The starting design is a 67-residue minibinder that lays two helices across the strands of its target, a DUF3426 domain-containing protein from unclassified Chloroflexota. All structures and binding effects described here are computed, and none has been measured.

Target sequence: MQVFGQRSHHEPDLKYFVLPPYEIPDLIVTGGVVVENRGNAPANNVKIVLEYDDADAIKIHHLQVVSDVEYILRGGGERQSFATLRVRRLEPGKRLVIYYSGPRPIQPRVVVTNYEGAT

Starting binder sequence: QPNRSQVKNFFVRVIEALIKDESSEEKKKKKKKLSKKFIKAFKFYEEIIENAAEAFAAFSSSSRRRR

In binder helix 1, Asn3, Gln6 and Val7 gather around target Val66, while Phe10, Arg13 and Val14 meet target His62. Helix 2 runs from target Ile24, past target Tyr22 and Leu19, to target Phe17. Each variant modifies the incumbent, the best design so far. Residues belong to the binder unless marked as the target's.

## Variant 1: Gln6→Tyr

Gln6 rests against target Val66 and hydrogen-bonds to the backbone of target Ser67. Tyrosine here is predicted to weaken binding and is not kept. Its ring only grazes target Val66 and the hydrogen bond disappears, which probably accounts for the loss.

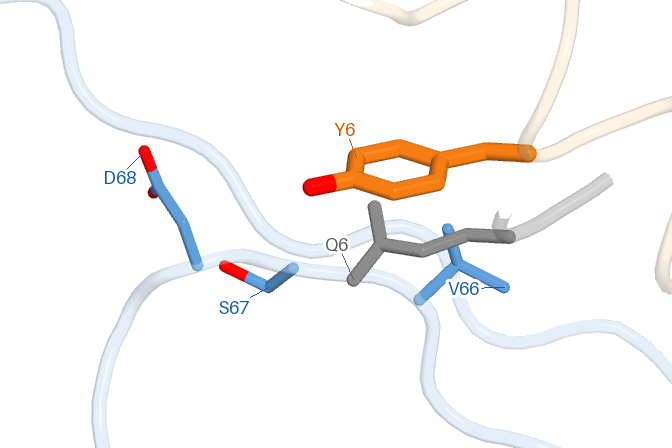
Gln6→Tyr is shown with the old side chain in gray, the new one in orange, and target Val66, Ser67 and Asp68 in blue. These views use one predicted model apiece and draw its polar contacts as dashes; only those that persist from model to model count as bonds in the text.

## Variant 2: Phe42→Tyr

Phe42, in helix 2, makes marginal contact with target Tyr99. Adding a hydroxyl is expected to reduce affinity, so phenylalanine stays. Tyr42 has no persistent target contact, but so small a difference does not clearly explain the result.

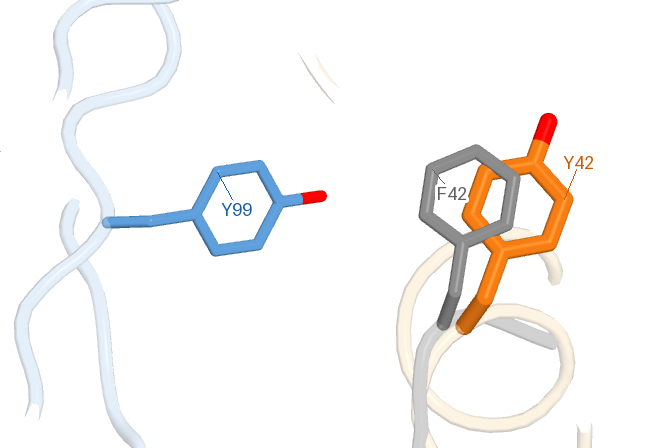
Phe42→Tyr is shown with target Tyr99.

## Variant 3: Tyr45→Arg

Tyr45, in helix 2, sits among target Leu19, Tyr22, Thr30 and Tyr99. It hydrogen-bonds to the target backbone at Pro20, Tyr22, Thr30 and Gly31, and to the target Thr30 side chain. Arginine is predicted to weaken binding greatly and is rejected. No reliable bound arrangement emerges. A flexible, charged side chain probably cannot reproduce tyrosine's combination of ring packing and precisely placed hydrogen bonds.

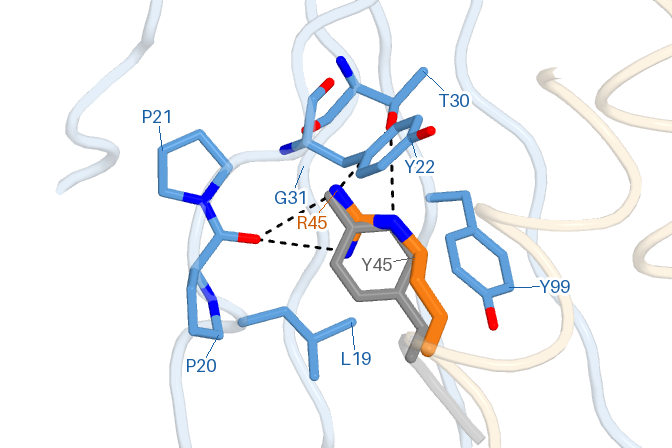
Tyr45→Arg is shown with target residues including Leu19, Tyr22, Thr30 and Tyr99.

## Variant 4: Phe38→Trp + Ile49→Glu

On helix 2, Phe38 touches target Ile24, and Ile49 contacts target Leu19, Val34, Arg95 and Val97. The pair is expected to hurt severely and is discarded. The complex cannot be modelled with confidence. Glutamate may be costly to bury in a mostly nonpolar patch, and tryptophan may be too bulky, but their effects cannot be separated.

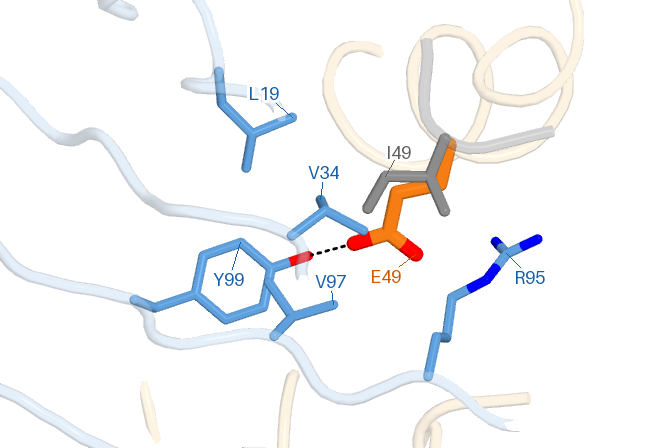
Ile49→Glu is shown with target Leu19, Val34, Arg95, Val97 and Tyr99.

## Variant 5: Asn3→Ser + Arg67→Asp

Asn3 leans on target Val66, whereas Arg67, at the end of the tail, has no lasting target partner. Together the replacements are predicted to be harmful, and the starting design stands. Neither new residue engages the target, and Val7 loses target Val66. Gln1 gains a hydrogen bond to target Arg95 and Pro2 reaches target Val66, apparently without compensating.

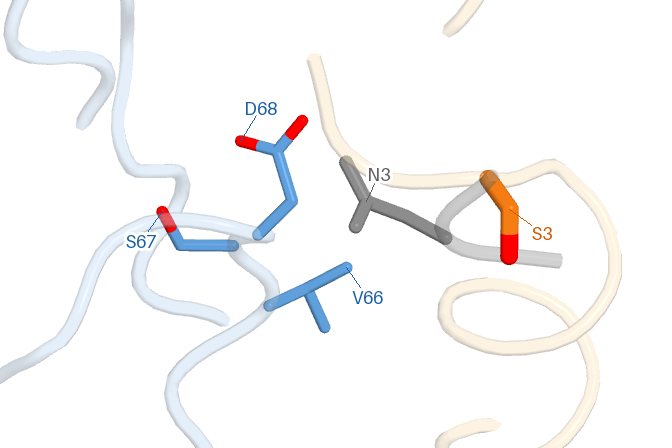
Asn3→Ser is shown with target Val66, Ser67 and Asp68.

## Variant 6: Ser60→Phe

Ser60 lies late in helix 2, without sustained target contact. Phenylalanine is expected to reduce affinity and is not adopted. The ring finds no partner either, so the contacts leave this loss unexplained.

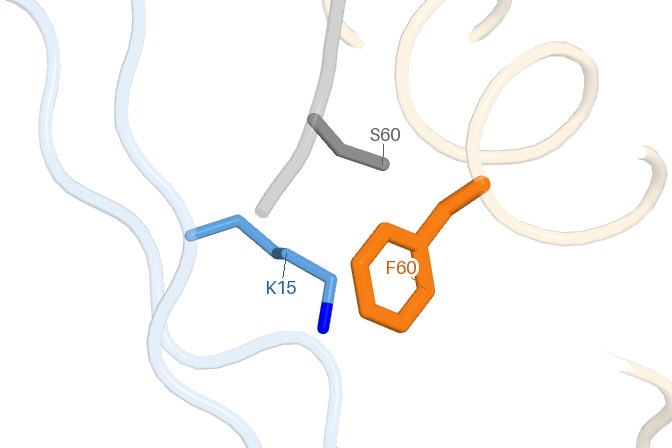
Ser60→Phe is shown with target Lys15.

## Variant 7: Val7→Thr

Val7 sits against target Val66. Threonine, similar in shape but carrying a hydroxyl, is predicted to strengthen binding, and this variant becomes the incumbent. Thr7 contacts target Tyr99 instead, and the Gln6 backbone gains a hydrogen bond to target Gln64. The benefit may come from a subtle reseating of helix 1, since the hydroxyl itself shows no hydrogen bond to the target.

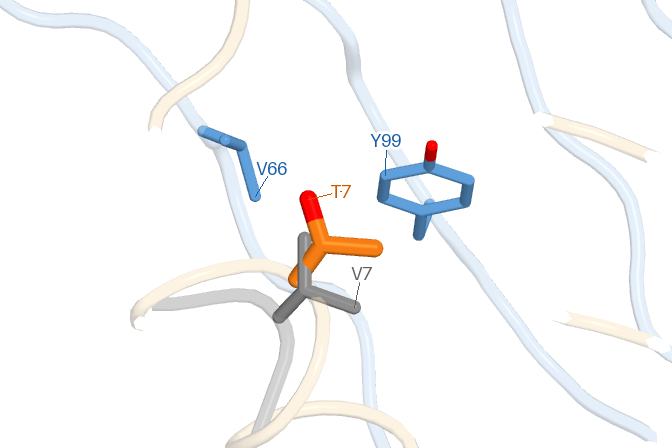
Val7→Thr is shown with target Val66 and Tyr99.

## Variant 8: Gln6→Met + Phe11→Leu

Gln6 now hydrogen-bonds to target Gln64 and Ser67 while touching target Val66; Phe11 brushes target Thr30. Affinity is expected to fall sharply, and both replacements are dropped. Met6 lies against target Val66 and Ser67 without either hydrogen bond, Leu11 makes no stable contact, and Arg13 loses its bond to target Gln64. Disruption of this polar network is a plausible cause, although neither replacement can be blamed alone.

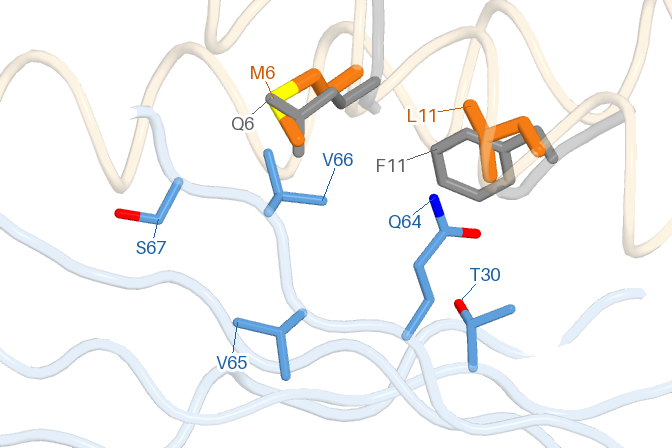
Gln6→Met + Phe11→Leu is shown with target Thr30 and Gln64 through Ser67.

## Variant 9: Arg66→Ser

Arg66 is in the tail and has no regular contact with the target. Serine is predicted to be harmless but no better, leaving the incumbent unchanged. It is equally unengaged, suggesting that this charge contributes little.

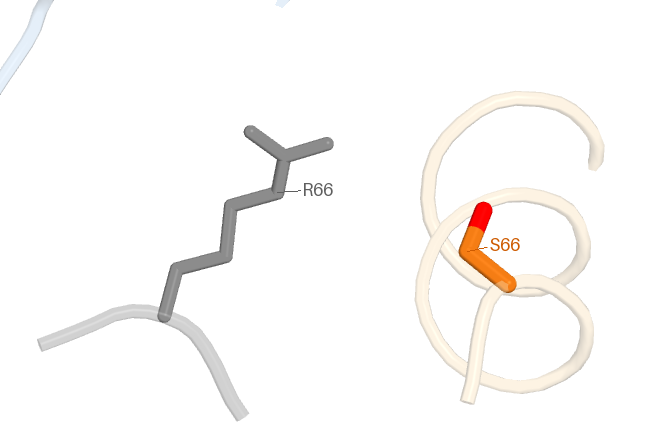
Arg66→Ser is shown with no target residue near enough to draw.

## Variant 10: Phe38→Glu

In the incumbent, Phe38 covers target Ile24 and Ile28. Glutamate is predicted to be very harmful, so the ring is retained. No dependable placement of the binder results. The likely reason is that two aliphatic side chains offer a carboxylate nothing in return for the water it must shed.

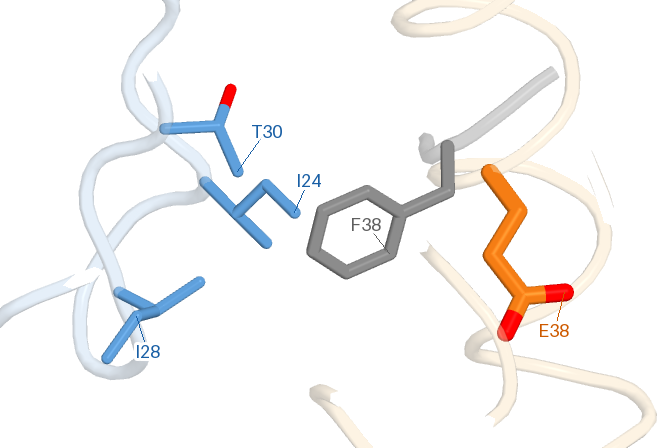
Phe38→Glu is shown with target Ile24, Ile28 and Thr30.

## Variant 11: Asn9→Ala + Ala41→Tyr

Asn9 in helix 1 skims target Gln64, and Ala41 in helix 2 abuts target Tyr22. The combination is predicted to weaken binding substantially and is set aside. Both new residues keep those partners, but three neighboring interactions vanish: Gln6 with target Gln64, Lys37 with target Ile24, and Phe38 with target Ile28. The much larger tyrosine may wedge the helix away, though Ala9 could also contribute.

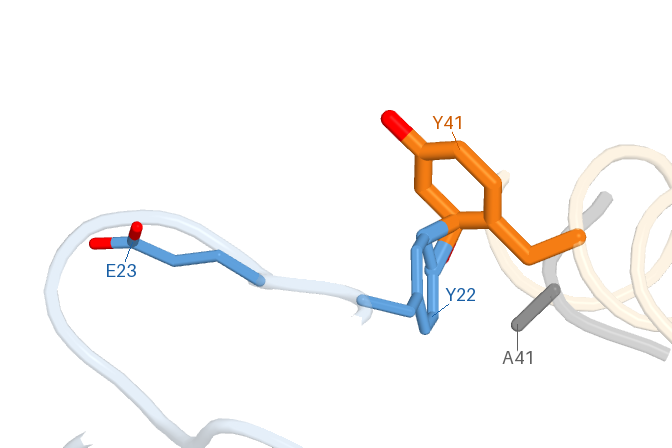
Ala41→Tyr is shown with target Tyr22 and Glu23.

## Variant 12: Pro2→Leu + Ile48→Gln

Pro2, just ahead of helix 1, has no consistent partner, while Ile48 rests on target Leu19 and Pro20. These replacements are expected to hurt and are not carried forward. Leu2 reaches target Asp68, but Gln48 keeps only target Pro20. The lost nonpolar contact with target Leu19 may outweigh the gain.

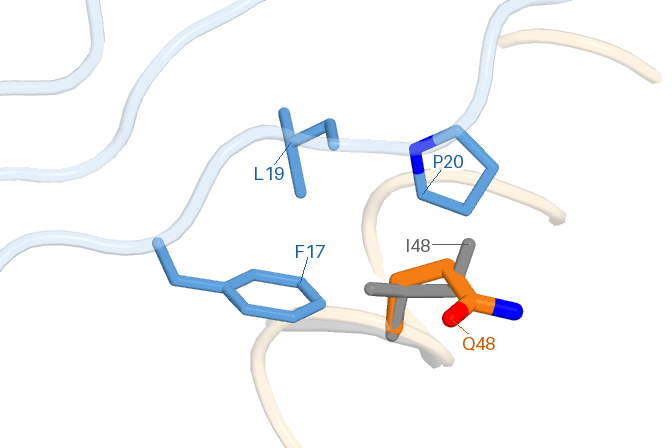
Ile48→Gln is shown with target Phe17, Leu19 and Pro20.

## Variant 13: Ser62→Gln

Ser62, near the end of helix 2, lightly touches target Lys15. Predicted binding is essentially unchanged with glutamine, and serine stays. The longer side chain hydrogen-bonds to that lysine, but a peripheral bond probably gains little over bonding to water.

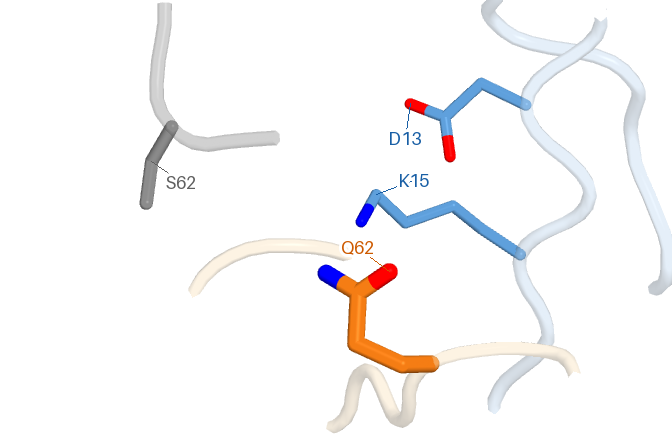
Ser62→Gln is shown with target Asp13 and Lys15.

## Variant 14: Phe10→Asn

Phe10 nestles among target Thr30, His62, Gln64, Tyr99 and Tyr100. Asparagine is expected to reduce affinity markedly and is rejected. The binder shifts: Asn10 meets target Val66 and Tyr99, Phe11 moves onto target Tyr99, and Gln6 loses its hold on target Gln64, Val66 and Ser67. The large ring at position 10 therefore appears to hold helix 1 in register.

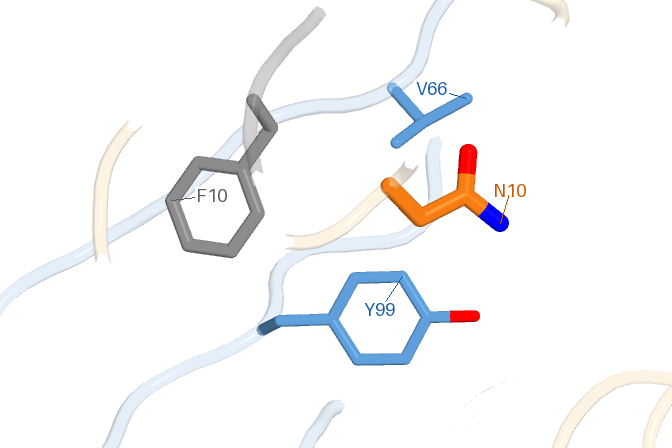
Phe10→Asn is shown with target Val66 and Tyr99.

## Variant 15: Lys40→Arg

Lys40, in helix 2, has only glancing contact with target Tyr22. The replacement is predicted to be neutral and is not retained. Arginine preserves both the charge and the faint contact, which probably explains the similar result.

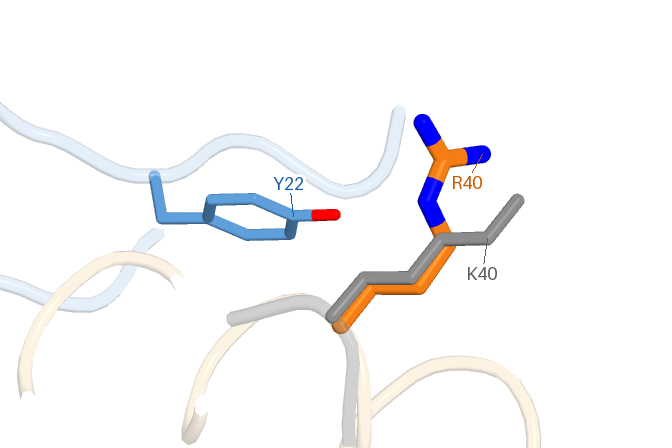
Lys40→Arg is shown with target Tyr22.

## Variant 16: Arg13→His + Ala53→Trp

Arg13 lies against target His62 and hydrogen-bonds to target Gln64; the Ala53 backbone bonds to target Arg38. This variant is predicted to weaken binding, so the incumbent holds. His13 touches and bonds to target His62, and Trp53 spreads over target Lys15, Glu36 and Arg38. Both original hydrogen bonds disappear, as does the contact of Ile48 with target Leu19. The new interactions seem not to repay those displaced.

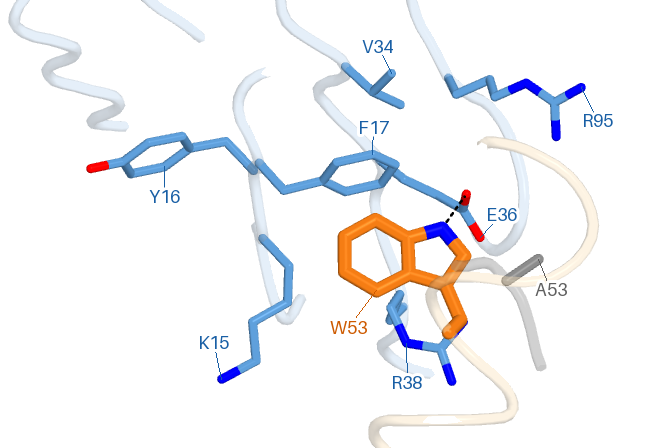
Ala53→Trp is shown with target residues including Lys15, Phe17, Glu36 and Arg38.

## Variant 17: Asn3→Met + Phe44→Ile

Asn3 touches only target Val66, and Phe44 in helix 2 lies over target Pro20 and Tyr22. The pair is expected to enhance affinity and joins Thr7 in the new incumbent. Met3 extends across target Val66, Ser67, Asp68 and Arg95, while Ile44 keeps only target Tyr22.

Elsewhere, the Lys37 backbone bonds to target Tyr22, Phe38 reaches target Thr30, and Glu50 forms a salt bridge with target Arg95. Tyr45 gives up its packing against target Tyr22 and Thr30 and its bond to target Gly31. Methionine's longer reach and a resettled helix 2 may both contribute, but neither replacement is tested alone.

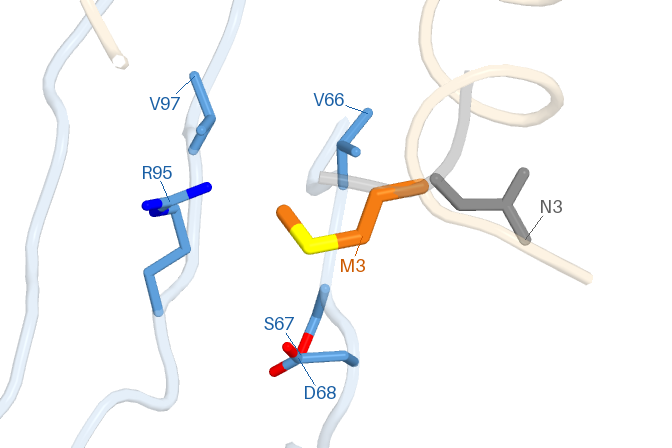
Asn3→Met is shown with target Val66, Ser67, Asp68, Arg95 and Val97.

## Variant 18: Gln6→Lys + Phe59→Ser

Gln6 still engages target Gln64, Val66 and Ser67, whereas Phe59, late in helix 2, has no enduring target contact. The replacements are predicted to be harmful together and are not kept. Lys6 reproduces glutamine's interactions and Ser59 remains unengaged, so the contacts do not reveal the cause.

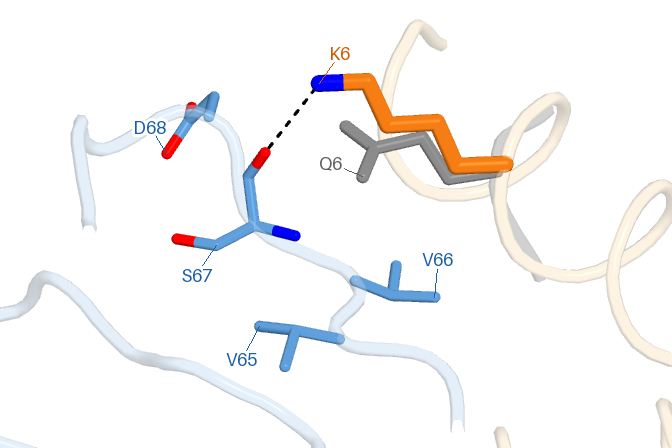
Gln6→Lys is shown with target Val65, Val66, Ser67 and Asp68.

## Variant 19: Glu50→Tyr

Glu50, in helix 2, forms the salt bridge with target Arg95. Tyrosine is expected to leave affinity about the same, and glutamate remains. Tyr50 makes no lasting target contact, which suggests that the bridge is dispensable.

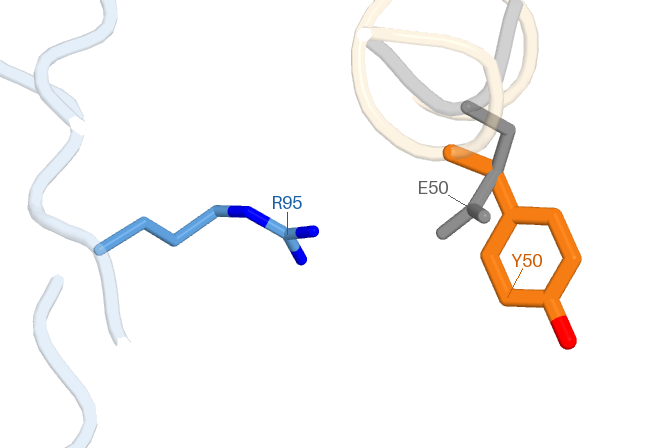
Glu50→Tyr is shown with target Arg95.

## The final design and the target's preferences

The best design is variant 17, carrying Asn3→Met + Val7→Thr + Phe44→Ile. It is predicted to bind far more strongly than the starting design, and its interface is modelled with confidence.

Final binder sequence: QPMRSQTKNFFVRVIEALIKDESSEEKKKKKKKLSKKFIKAFKIYEEIIENAAEAFAAFSSSSRRRR

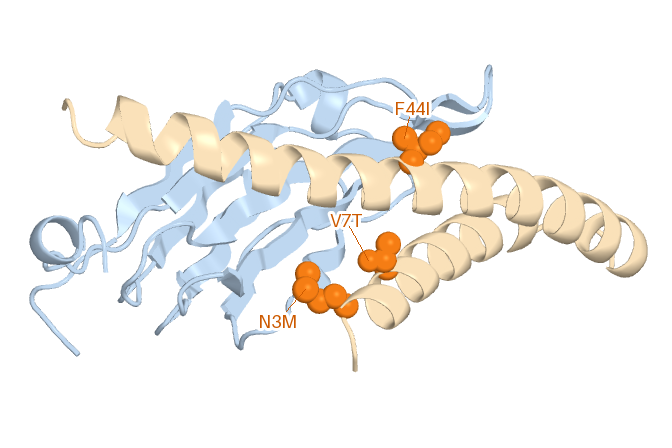
The final complex is shown with the target in pale blue, the binder in pale orange, and the changed side chains Met3, Thr7 and Ile44 as orange spheres.

The predictions favor three aromatic anchors: Phe10 beside target His62, Tyr99 and Tyr100; Phe38 over target Ile24 and Ile28; and Tyr45, which combines packing with hydrogen bonds to the target backbone. Nonpolar Ile48 and Ile49 extend the interface over target Leu19, Val34 and Val97, while small Ala41 and branched Ile44 suit target Tyr22, although evidence for these four comes only from paired replacements. Early in helix 1, the favored set is a long, flexible methionine at position 3, a hydrogen-bonding glutamine at 6 and threonine at 7.

The predictions disfavor charged or small polar side chains at the anchors and, less certainly, polar residues at 48 and 49 or extra bulk at 41 and 53. Peripheral hydrogen bonds and salt bridges appear to add little, so the favored designs keep the anchors seated and extend the packing around them.